Student: The target is a STAS domain-containing protein from Hyphomicrobiales.

Target sequence: MAKVVLIGEDMDAAAMARLKPLFEELAAGTDDVTLDLTGVDFVDSSGIGGLVFLYKRLRLGSRKLRLRGARGQPLQLIAHLRLSDLIEGGKA

Starting nanobody: QVQLQESGGGLVQPGGSLRLSCAASGFTFSKNVMYWVRQAPEKGLEWVSVINANGGMTTYADSVKGRFTVSRDNAKNTLYLQMNSLKPEDAAQYYCAKVDKRMPIFEHAVRGQGTQVTVSS

Predicted complex (target, then binder):
Amino acid sequence: MAKVVLIGEDMDAAAMARLKPLFEELAAGTDDVTLDLTGVDFVDSSGIGGLVFLYKRLRLGSRKLRLRGARGQPLQLIAHLRLSDLIEGGKA
Amino acid sequence: QVQLQESGGGLVQPGGSLRLSCAASGFTFSKNVMYWVRQAPEKGLEWVSVINANGGMTTYADSVKGRFTVSRDNAKNTLYLQMNSLKPEDAAQYYCAKVDKRMPIFEHAVRGQGTQVTVSS
């Protein structure tokens, strides 16, 4: 069973500060996580930090992180950082 | 206050079509990602489709891909779901939804009252 998070905003420092308690709760849980990035036009280093944080924590528990709806800058950045395996269906 | 009102549900036979509408008010519709979700008896809430604010990006659950089409008219503050080739497993209460930024978990998305879709022979 996967928890689905509807990001709905750009992933910058302000957004990630607001999302930090939720990301910590998700990391401490037992479910896989899907992030819906449909409403995300931009991801900065804070956003990447959050993605990597979740990925590493979920991986330690053999849990999966999936990214849904990435396009534009977020998609290109994810591919550049060799995180394309997280894209739903395994492709960019 | 956010208000979402779904309509257009009904009874159809397998293979039939329905078009759902969602009238939105109380927020800036054109700046919000919108979702269709559904809930069948004995099942949890299921994500169906999502459309970004300007309508240029749509994504669908695998179970409905190729059969359902989401669209929006930002001038009329209305979200649509065209459902073709309906199957019995599509029978559910359908809701349009928007993100609650303070609790952006799928189950906490803001939804309307829903509209019932029934598929039976």

Nothing here is measured; all structures and effects on binding are computed predictions.

Numbering each chain sequentially, the binder's Ile105 in CDR3 rests against target Leu22. Is p.Ile105Trp favourable for binding?

Tutor: No, it is predicted to be unfavourable, so the start remains the running best. The mutant has no reliable bound position. Tryptophan's double ring may fit poorly beside this target helix.

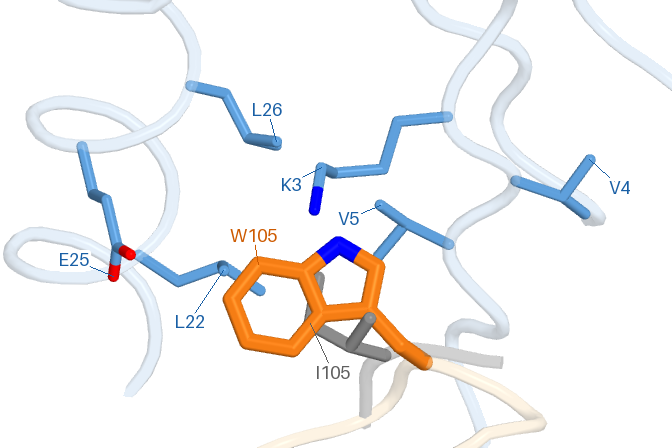
The p.Ile105Trp substitution near target Val5, Leu22 and Glu25, with the old side chain gray, the new one orange and target residues blue. These views use one predicted model apiece and draw its polar contacts as dashes; the discussion ignores those that don't recur across predictions.

Student: Binder Pro104 touches target Val5 and Leu22, and its backbone hydrogen-bonds to that of target Leu6. Does binding rise after p.Pro104Arg?

Tutor: No, predicted binding falls, and no convincing complex forms. Proline's rigidity may hold CDR3 in shape against the target strand.

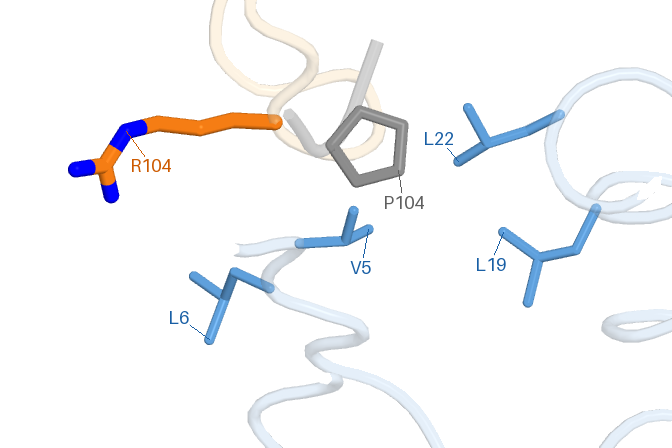
The p.Pro104Arg substitution beside target Val5, Leu6 and Leu22.

Student: Binder Thr59 in CDR2 grazes target Thr38, while binder Phe106 contacts target Val4 and pairs with its backbone. Is binding better with p.Thr59Ser and p.Phe106Gly?

Tutor: No, it is predicted to be worse, with the binder's placement uncertain. Glycine could loosen the backbone pairing, though either substitution might be responsible.

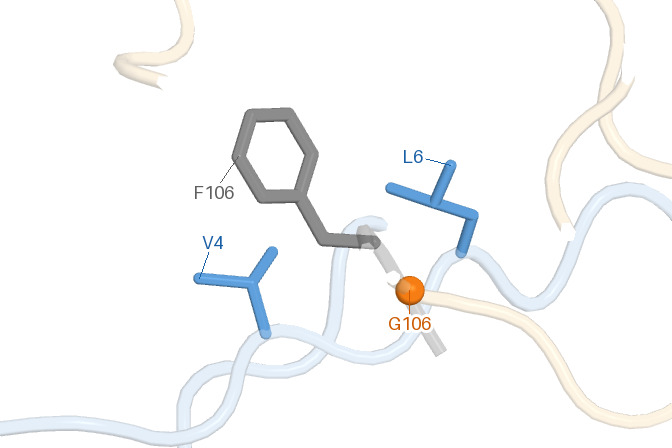
The p.Phe106Gly substitution near target Val4 and Leu6, with the mutant laid onto the earlier pose.

Student: Binder Asn52 in CDR2 only brushes target Thr38 and Arg71. Could you say whether p.Asn52Lys is favourable?

Tutor: It is predicted to be neutral and is not kept. Binder Lys52 forms a salt bridge with target Asp41, and binder Thr59 gains a hydrogen bond to target Thr38 and contact with target Arg68. The cost of taking charges out of water may cancel the gain.

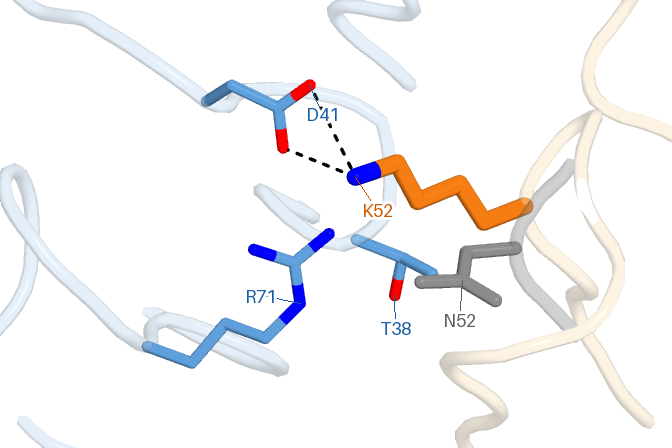
The p.Asn52Lys substitution among target Thr38, Asp41 and Arg71.

Student: Binder Lys101 in CDR3 has no lasting contact with the target. Does p.Lys101Leu raise binding?

Tutor: No, computed binding falls, and the mutant finds no dependable position. The contacts do not explain this.

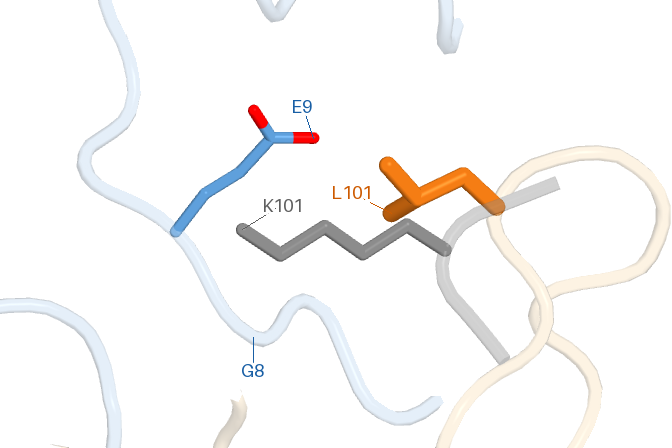
The p.Lys101Leu substitution with target Gly8 and Glu9.

Student: Binder Val50 in CDR2 lies against target Thr38, and binder Pro104 meets target Val5, Leu6 and Leu22. Does the nanobody bind better with p.Val50Leu and p.Pro104Gly?

Tutor: No, worse in the prediction, with no trustworthy complex. Leucine may crowd its site or glycine may slacken the loop; this mutant cannot separate the two.

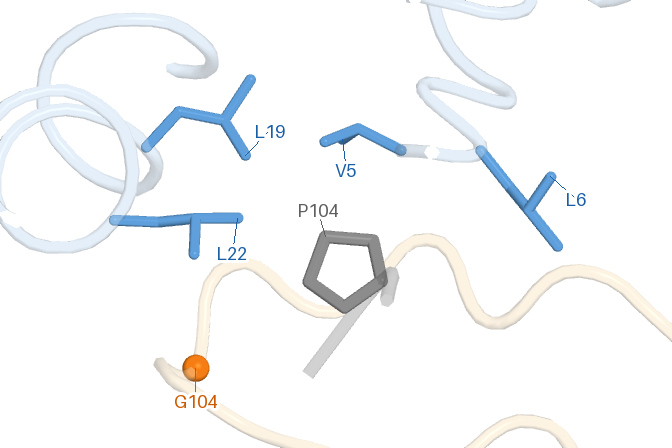
The p.Pro104Gly substitution near target Val5, Leu6 and Leu22, with the mutant superimposed on the earlier pose.

Student: Binder Met103 in CDR3 has no consistent target partner. Is p.Met103Arg a favourable change?

Tutor: Yes, it is predicted to be favourable, and this mutant becomes the running best. Binder Arg103 forms a salt bridge with Glu25 on the target helix, so the gain plausibly comes from giving an idle position a complementary charge. Elsewhere, binder Val33 now touches target Leu6, while target Thr38 gains packing from binder Met57 and a hydrogen bond from binder Thr59.

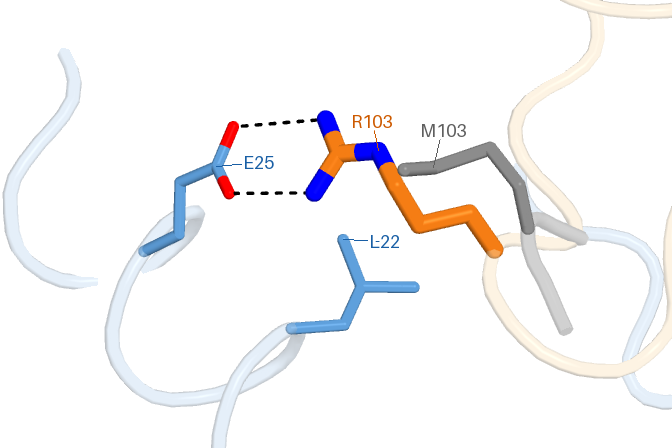
The p.Met103Arg substitution beside target Leu22 and Glu25.

Student: Binder Met57 in CDR2 now lies against target loop residues Thr38, Gly39 and Arg71, and binder Phe106 holds target Val4. Does binding rise after p.Met57Lys and p.Phe106Leu?

Tutor: Yes, modelled binding rises, and both join the running best. Binder Lys57 keeps contact with target Arg71 and adds a salt bridge to target Asp41. Binder Leu106 preserves the packing and backbone bond with target Val4, so neither needs an aromatic ring. The charge pair may help, but its share is unknown.

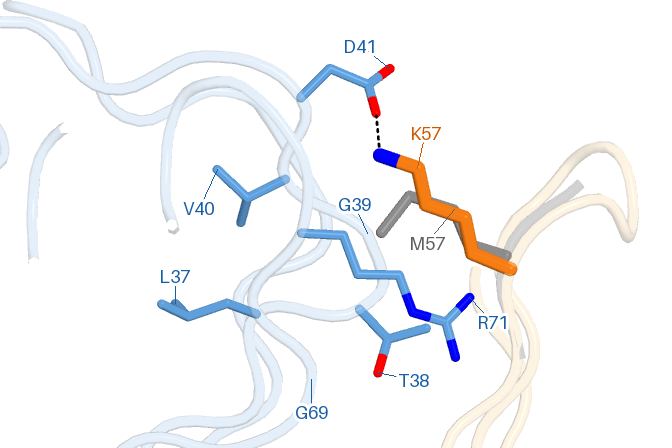
The p.Met57Lys substitution among target Thr38, Gly39, Asp41 and Arg71.

Student: Binder Val50 sits against target Asp36 and Thr38, and binder Leu106 pairs with target Val4. Is binding better with p.Val50Trp and p.Leu106His?

Tutor: No, it is predicted to be far worse. No credible bound arrangement emerges. Tryptophan may overfill valine's space, and polar histidine may suit the greasy target strand poorly.

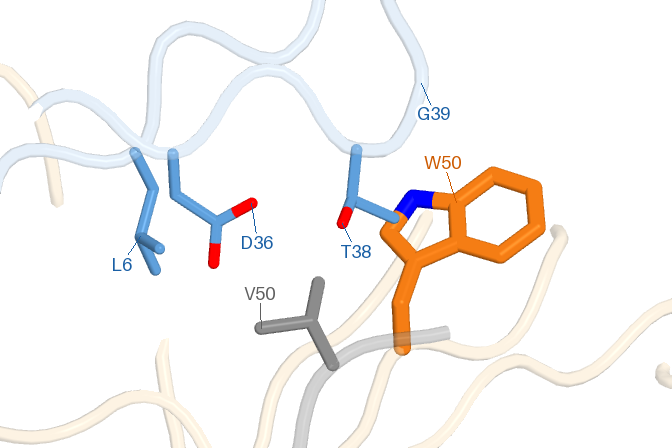
The p.Val50Trp substitution near target Leu6, Asp36 and Thr38.

Student: Binder Val33 in CDR1 contacts target Leu6 and Gly8. Is p.Val33Leu favourable?

Tutor: It is predicted to be neither favourable nor harmful, so valine stays. Leucine merely skims target Leu6, Ile7, Gly8 and Gly39, apparently adding no useful packing.

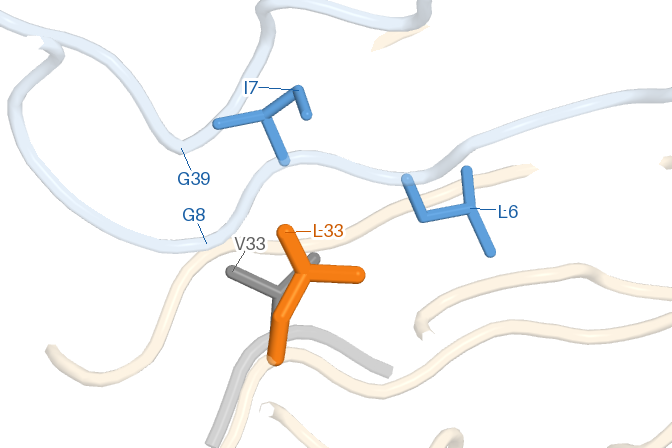
The p.Val33Leu substitution with target Leu6, Ile7, Gly8 and Gly39.

Student: Binder Lys57 bridges to target Asp41 and touches target Arg71; binder Ile105 meets target Leu22. Do p.Lys57Thr and p.Ile105Tyr raise binding?

Tutor: Yes, predicted binding rises, making this the running best. Binder Thr57 packs against target Thr38 and Arg71 and hydrogen-bonds to the latter. Binder Tyr105 reaches target Lys3, Val5, Leu22 and Leu26 and hydrogen-bonds to target Glu25. A single ring with a polar tip may suit this spot between strand and helix better than tryptophan does.

The pose also shifts: binder Tyr35 gains a hydrogen bond to target Asp36, while binder Val33, Val50 and Thr59 lose contact with target Gly8, Asp36 and Gly69, respectively. Neither substitution can take sole credit.

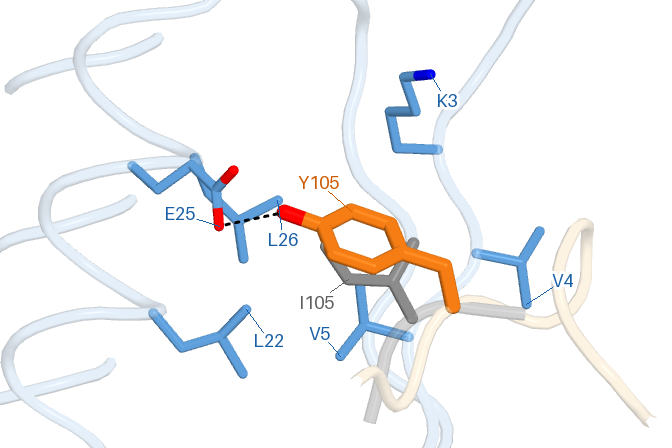
The p.Ile105Tyr substitution among target Lys3, Val5, Leu22, Glu25 and Leu26.

Student: Binder Tyr35 in CDR1 has that bond to target Asp36, and binder Thr59 leans on target Arg68. Does the nanobody bind better with p.Tyr35Asp and p.Thr59His?

Tutor: No, modelled binding is much worse. Binder Asp35 holds no stable contact, and binder His59 lies against target Thr38. Repulsion from target Asp36 is a plausible cause, though the histidine may contribute.

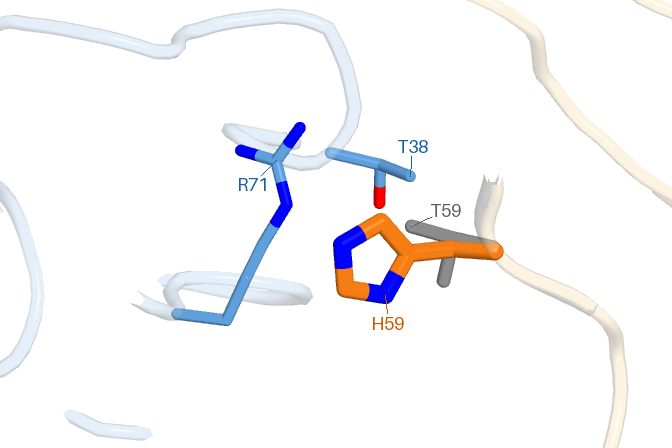
The p.Thr59His substitution near target Thr38 and Arg71, with the old binder laid onto the new pose.

Student: Starting again from binder Tyr35 bonded to target Asp36, is p.Tyr35Thr favourable?

Tutor: Yes, the prediction is favourable, and it enters the running best. Binder Thr35 trades the hydrogen bond for packing against target Leu6. Binder Val50 and Thr59 regain target Asp36 and Gly69, respectively, and the backbone of binder Gly56 hydrogen-bonds to target Arg71. A small, uncharged side chain probably lets CDR2 settle closer.

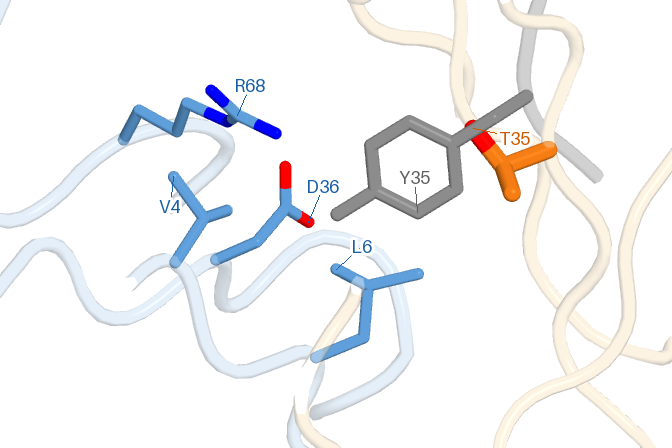
The p.Tyr35Thr substitution beside target Val4, Leu6, Asp36 and Arg68.

Student: Binder Thr57 touches target Thr38 and Arg71, and binder Tyr105 spans the target strand and helix, bonding to Glu25 there. Does binding rise after p.Thr57Arg and p.Tyr105Gly?

Tutor: No, predicted binding falls sharply. Binder Arg57 touches target Arg71, forms a salt bridge with target Asp41 and hydrogen-bonds to the backbone of target Val40, but binder Gly105 scarcely reaches target Val4 and Val5. The binder also loses its Gly56 bond and the packing of its Pro104 and Leu106 against target Leu6 and Val4, respectively. Losing the ring probably outweighs the new bonds, although the substitutions are not separated.

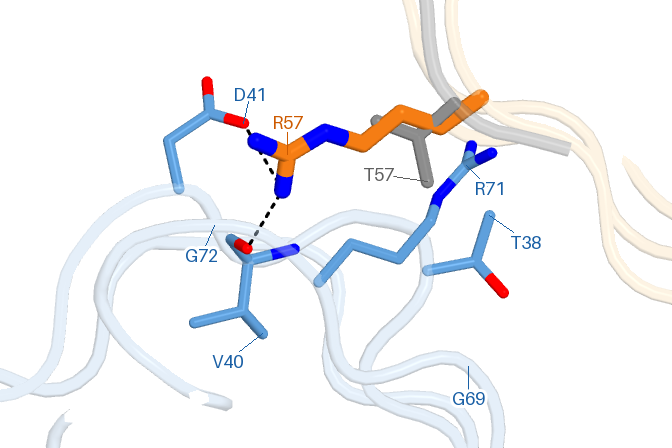
The p.Thr57Arg substitution among target Thr38, Val40, Asp41 and Arg71.

Student: In the running best, binder Val33 touches target Gly8. Is binding better with p.Val33Leu in this setting?

Tutor: No, it is predicted to be about the same, and valine is retained. Leucine contacts both target Leu6 and Gly8, but the added packing seems to matter little.

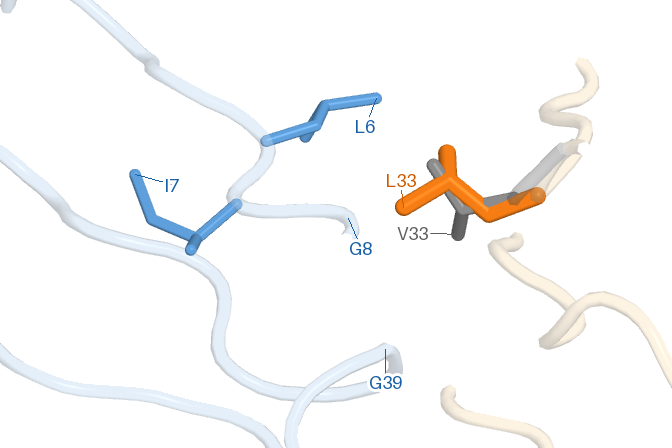
The p.Val33Leu substitution near target Leu6 and Gly8.

Student: Binder Val50 contacts target Leu6, Asp36 and Thr38, and binder Asn52 also meets that threonine. Are p.Val50His and p.Asn52Ser favourable together?

Tutor: No, they are predicted to be strongly unfavourable. Both positions keep their partners, and binder His50 adds a hydrogen bond to target Asp36. However, binder Thr35 loses target Leu6, and binder Gly56 loses its bond to target Arg71. The larger histidine may disturb the surrounding fit, but serine could share the blame.

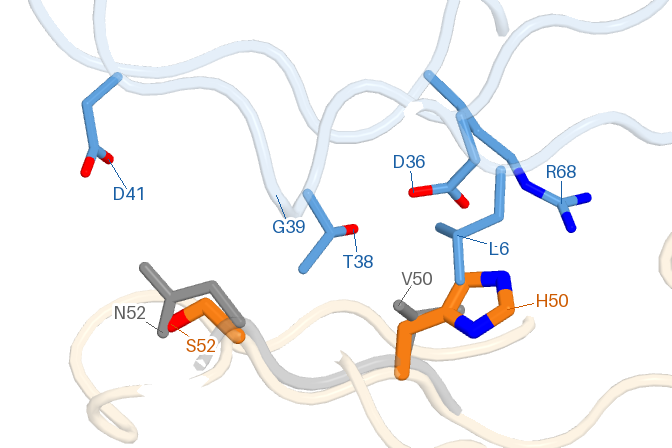
The p.Val50His and p.Asn52Ser substitutions with target Leu6, Asp36 and Thr38.

Student: With binder Asn52 against target Thr38, does p.Asn52Leu alone raise binding?

Tutor: No, computed binding drops steeply. Binder Leu52 touches target Thr38 and Gly39, yet binder Thr35, Val50 and Gly56 lose their links to target Leu6, Asp36 and Arg71, respectively. A branched, greasy group may sit awkwardly on this polar loop, whereas flexible, charged lysine is tolerated in the starting design.

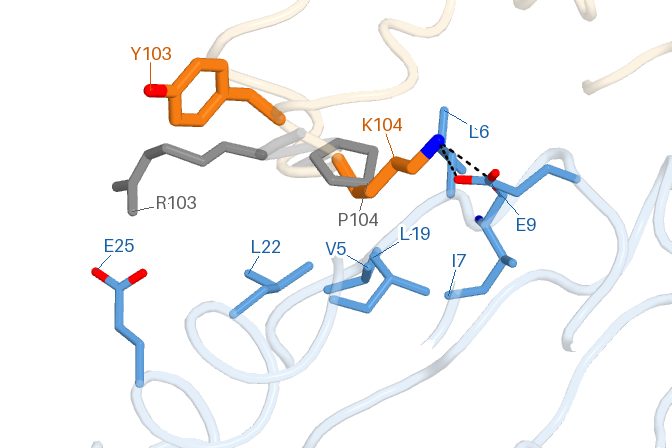
The p.Pro104Lys and p.Arg103Tyr substitutions with target Leu6, Glu9, Leu22 and Glu25.

Student: Binder Arg103 pairs with target Glu25, and binder Pro104 contacts target Val5, Leu6 and Leu22. Is binding better with p.Arg103Tyr and p.Pro104Lys?

Tutor: No, it is predicted to be far worse. Binder Lys104 keeps proline's contacts and adds packing against target Ile7 and Leu19, a bond to that isoleucine's backbone and a salt bridge to target Glu9. But binder Tyr103 has no steady partner, and binder Leu106 loses both its packing and its backbone bond with target Val4. Binder Asn52 leaves target Thr38, while binder Thr59 bonds to target Asp36. The lost CDR3 anchors probably outweigh the additions, with neither substitution isolated.

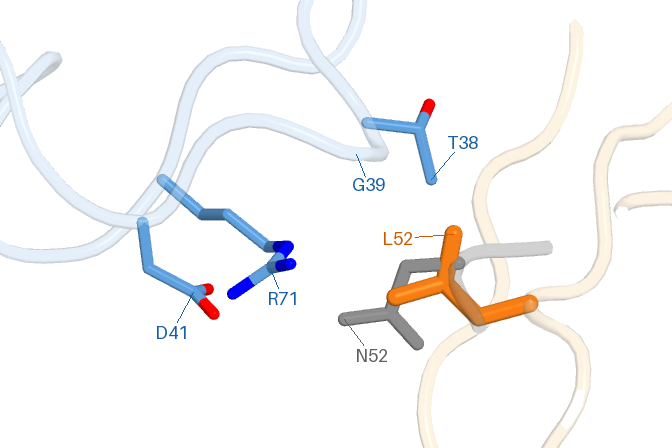
The p.Asn52Leu substitution beside target Thr38, Gly39, Asp41 and Arg71.

Student: Which design comes out best overall?

Tutor: The mutant carrying p.Tyr35Thr, p.Met57Thr, p.Met103Arg, p.Ile105Tyr and p.Phe106Leu. It is predicted to bind far better than the start, with a confidently modelled interface.

Its sequence: QVQLQESGGGLVQPGGSLRLSCAASGFTFSKNVMTWVRQAPEKGLEWVSVINANGGTTTYADSVKGRFTVSRDNAKNTLYLQMNSLKPEDAAQYYCAKVDKRRPYLEHAVRGQGTQVTVSS

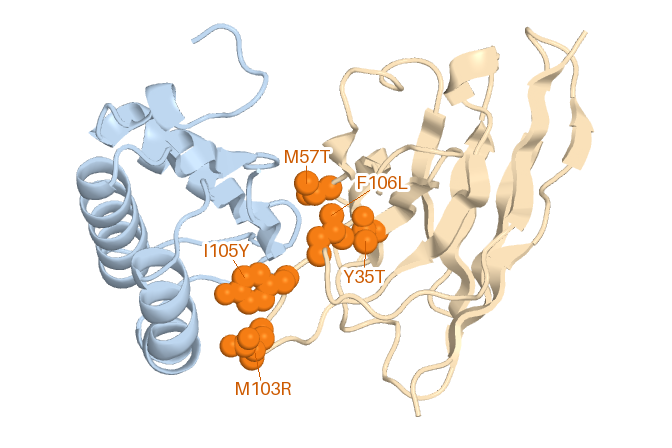
The whole final complex, with the target pale blue, the binder pale orange and side chains that differ from the start as orange spheres.

Student: What does this target want from a binder?

Tutor: The predictions favour a CDR3 whose Pro104 and Leu106 pair with the backbone of target Leu6 and Val4. Around these, binder Tyr105 spans strand and helix, while binder Arg103 and Glu107 complement target Glu25 and Lys3. Elsewhere they favour compact, uncharged binder residues: Thr35, Val50, Asn52, Thr57 and Thr59, facing target Leu6, Asp36, Thr38 and Arg71.

They disfavour tryptophan at binder position 105, leucine at 52 or 101, and replacing Pro104. With less certainty, because the evidence comes from paired substitutions, they disfavour bulk at binder position 50, an acid at 35 and glycine at 105 or 106. New contacts are expected to help only when the backbone pairing and surrounding fit survive.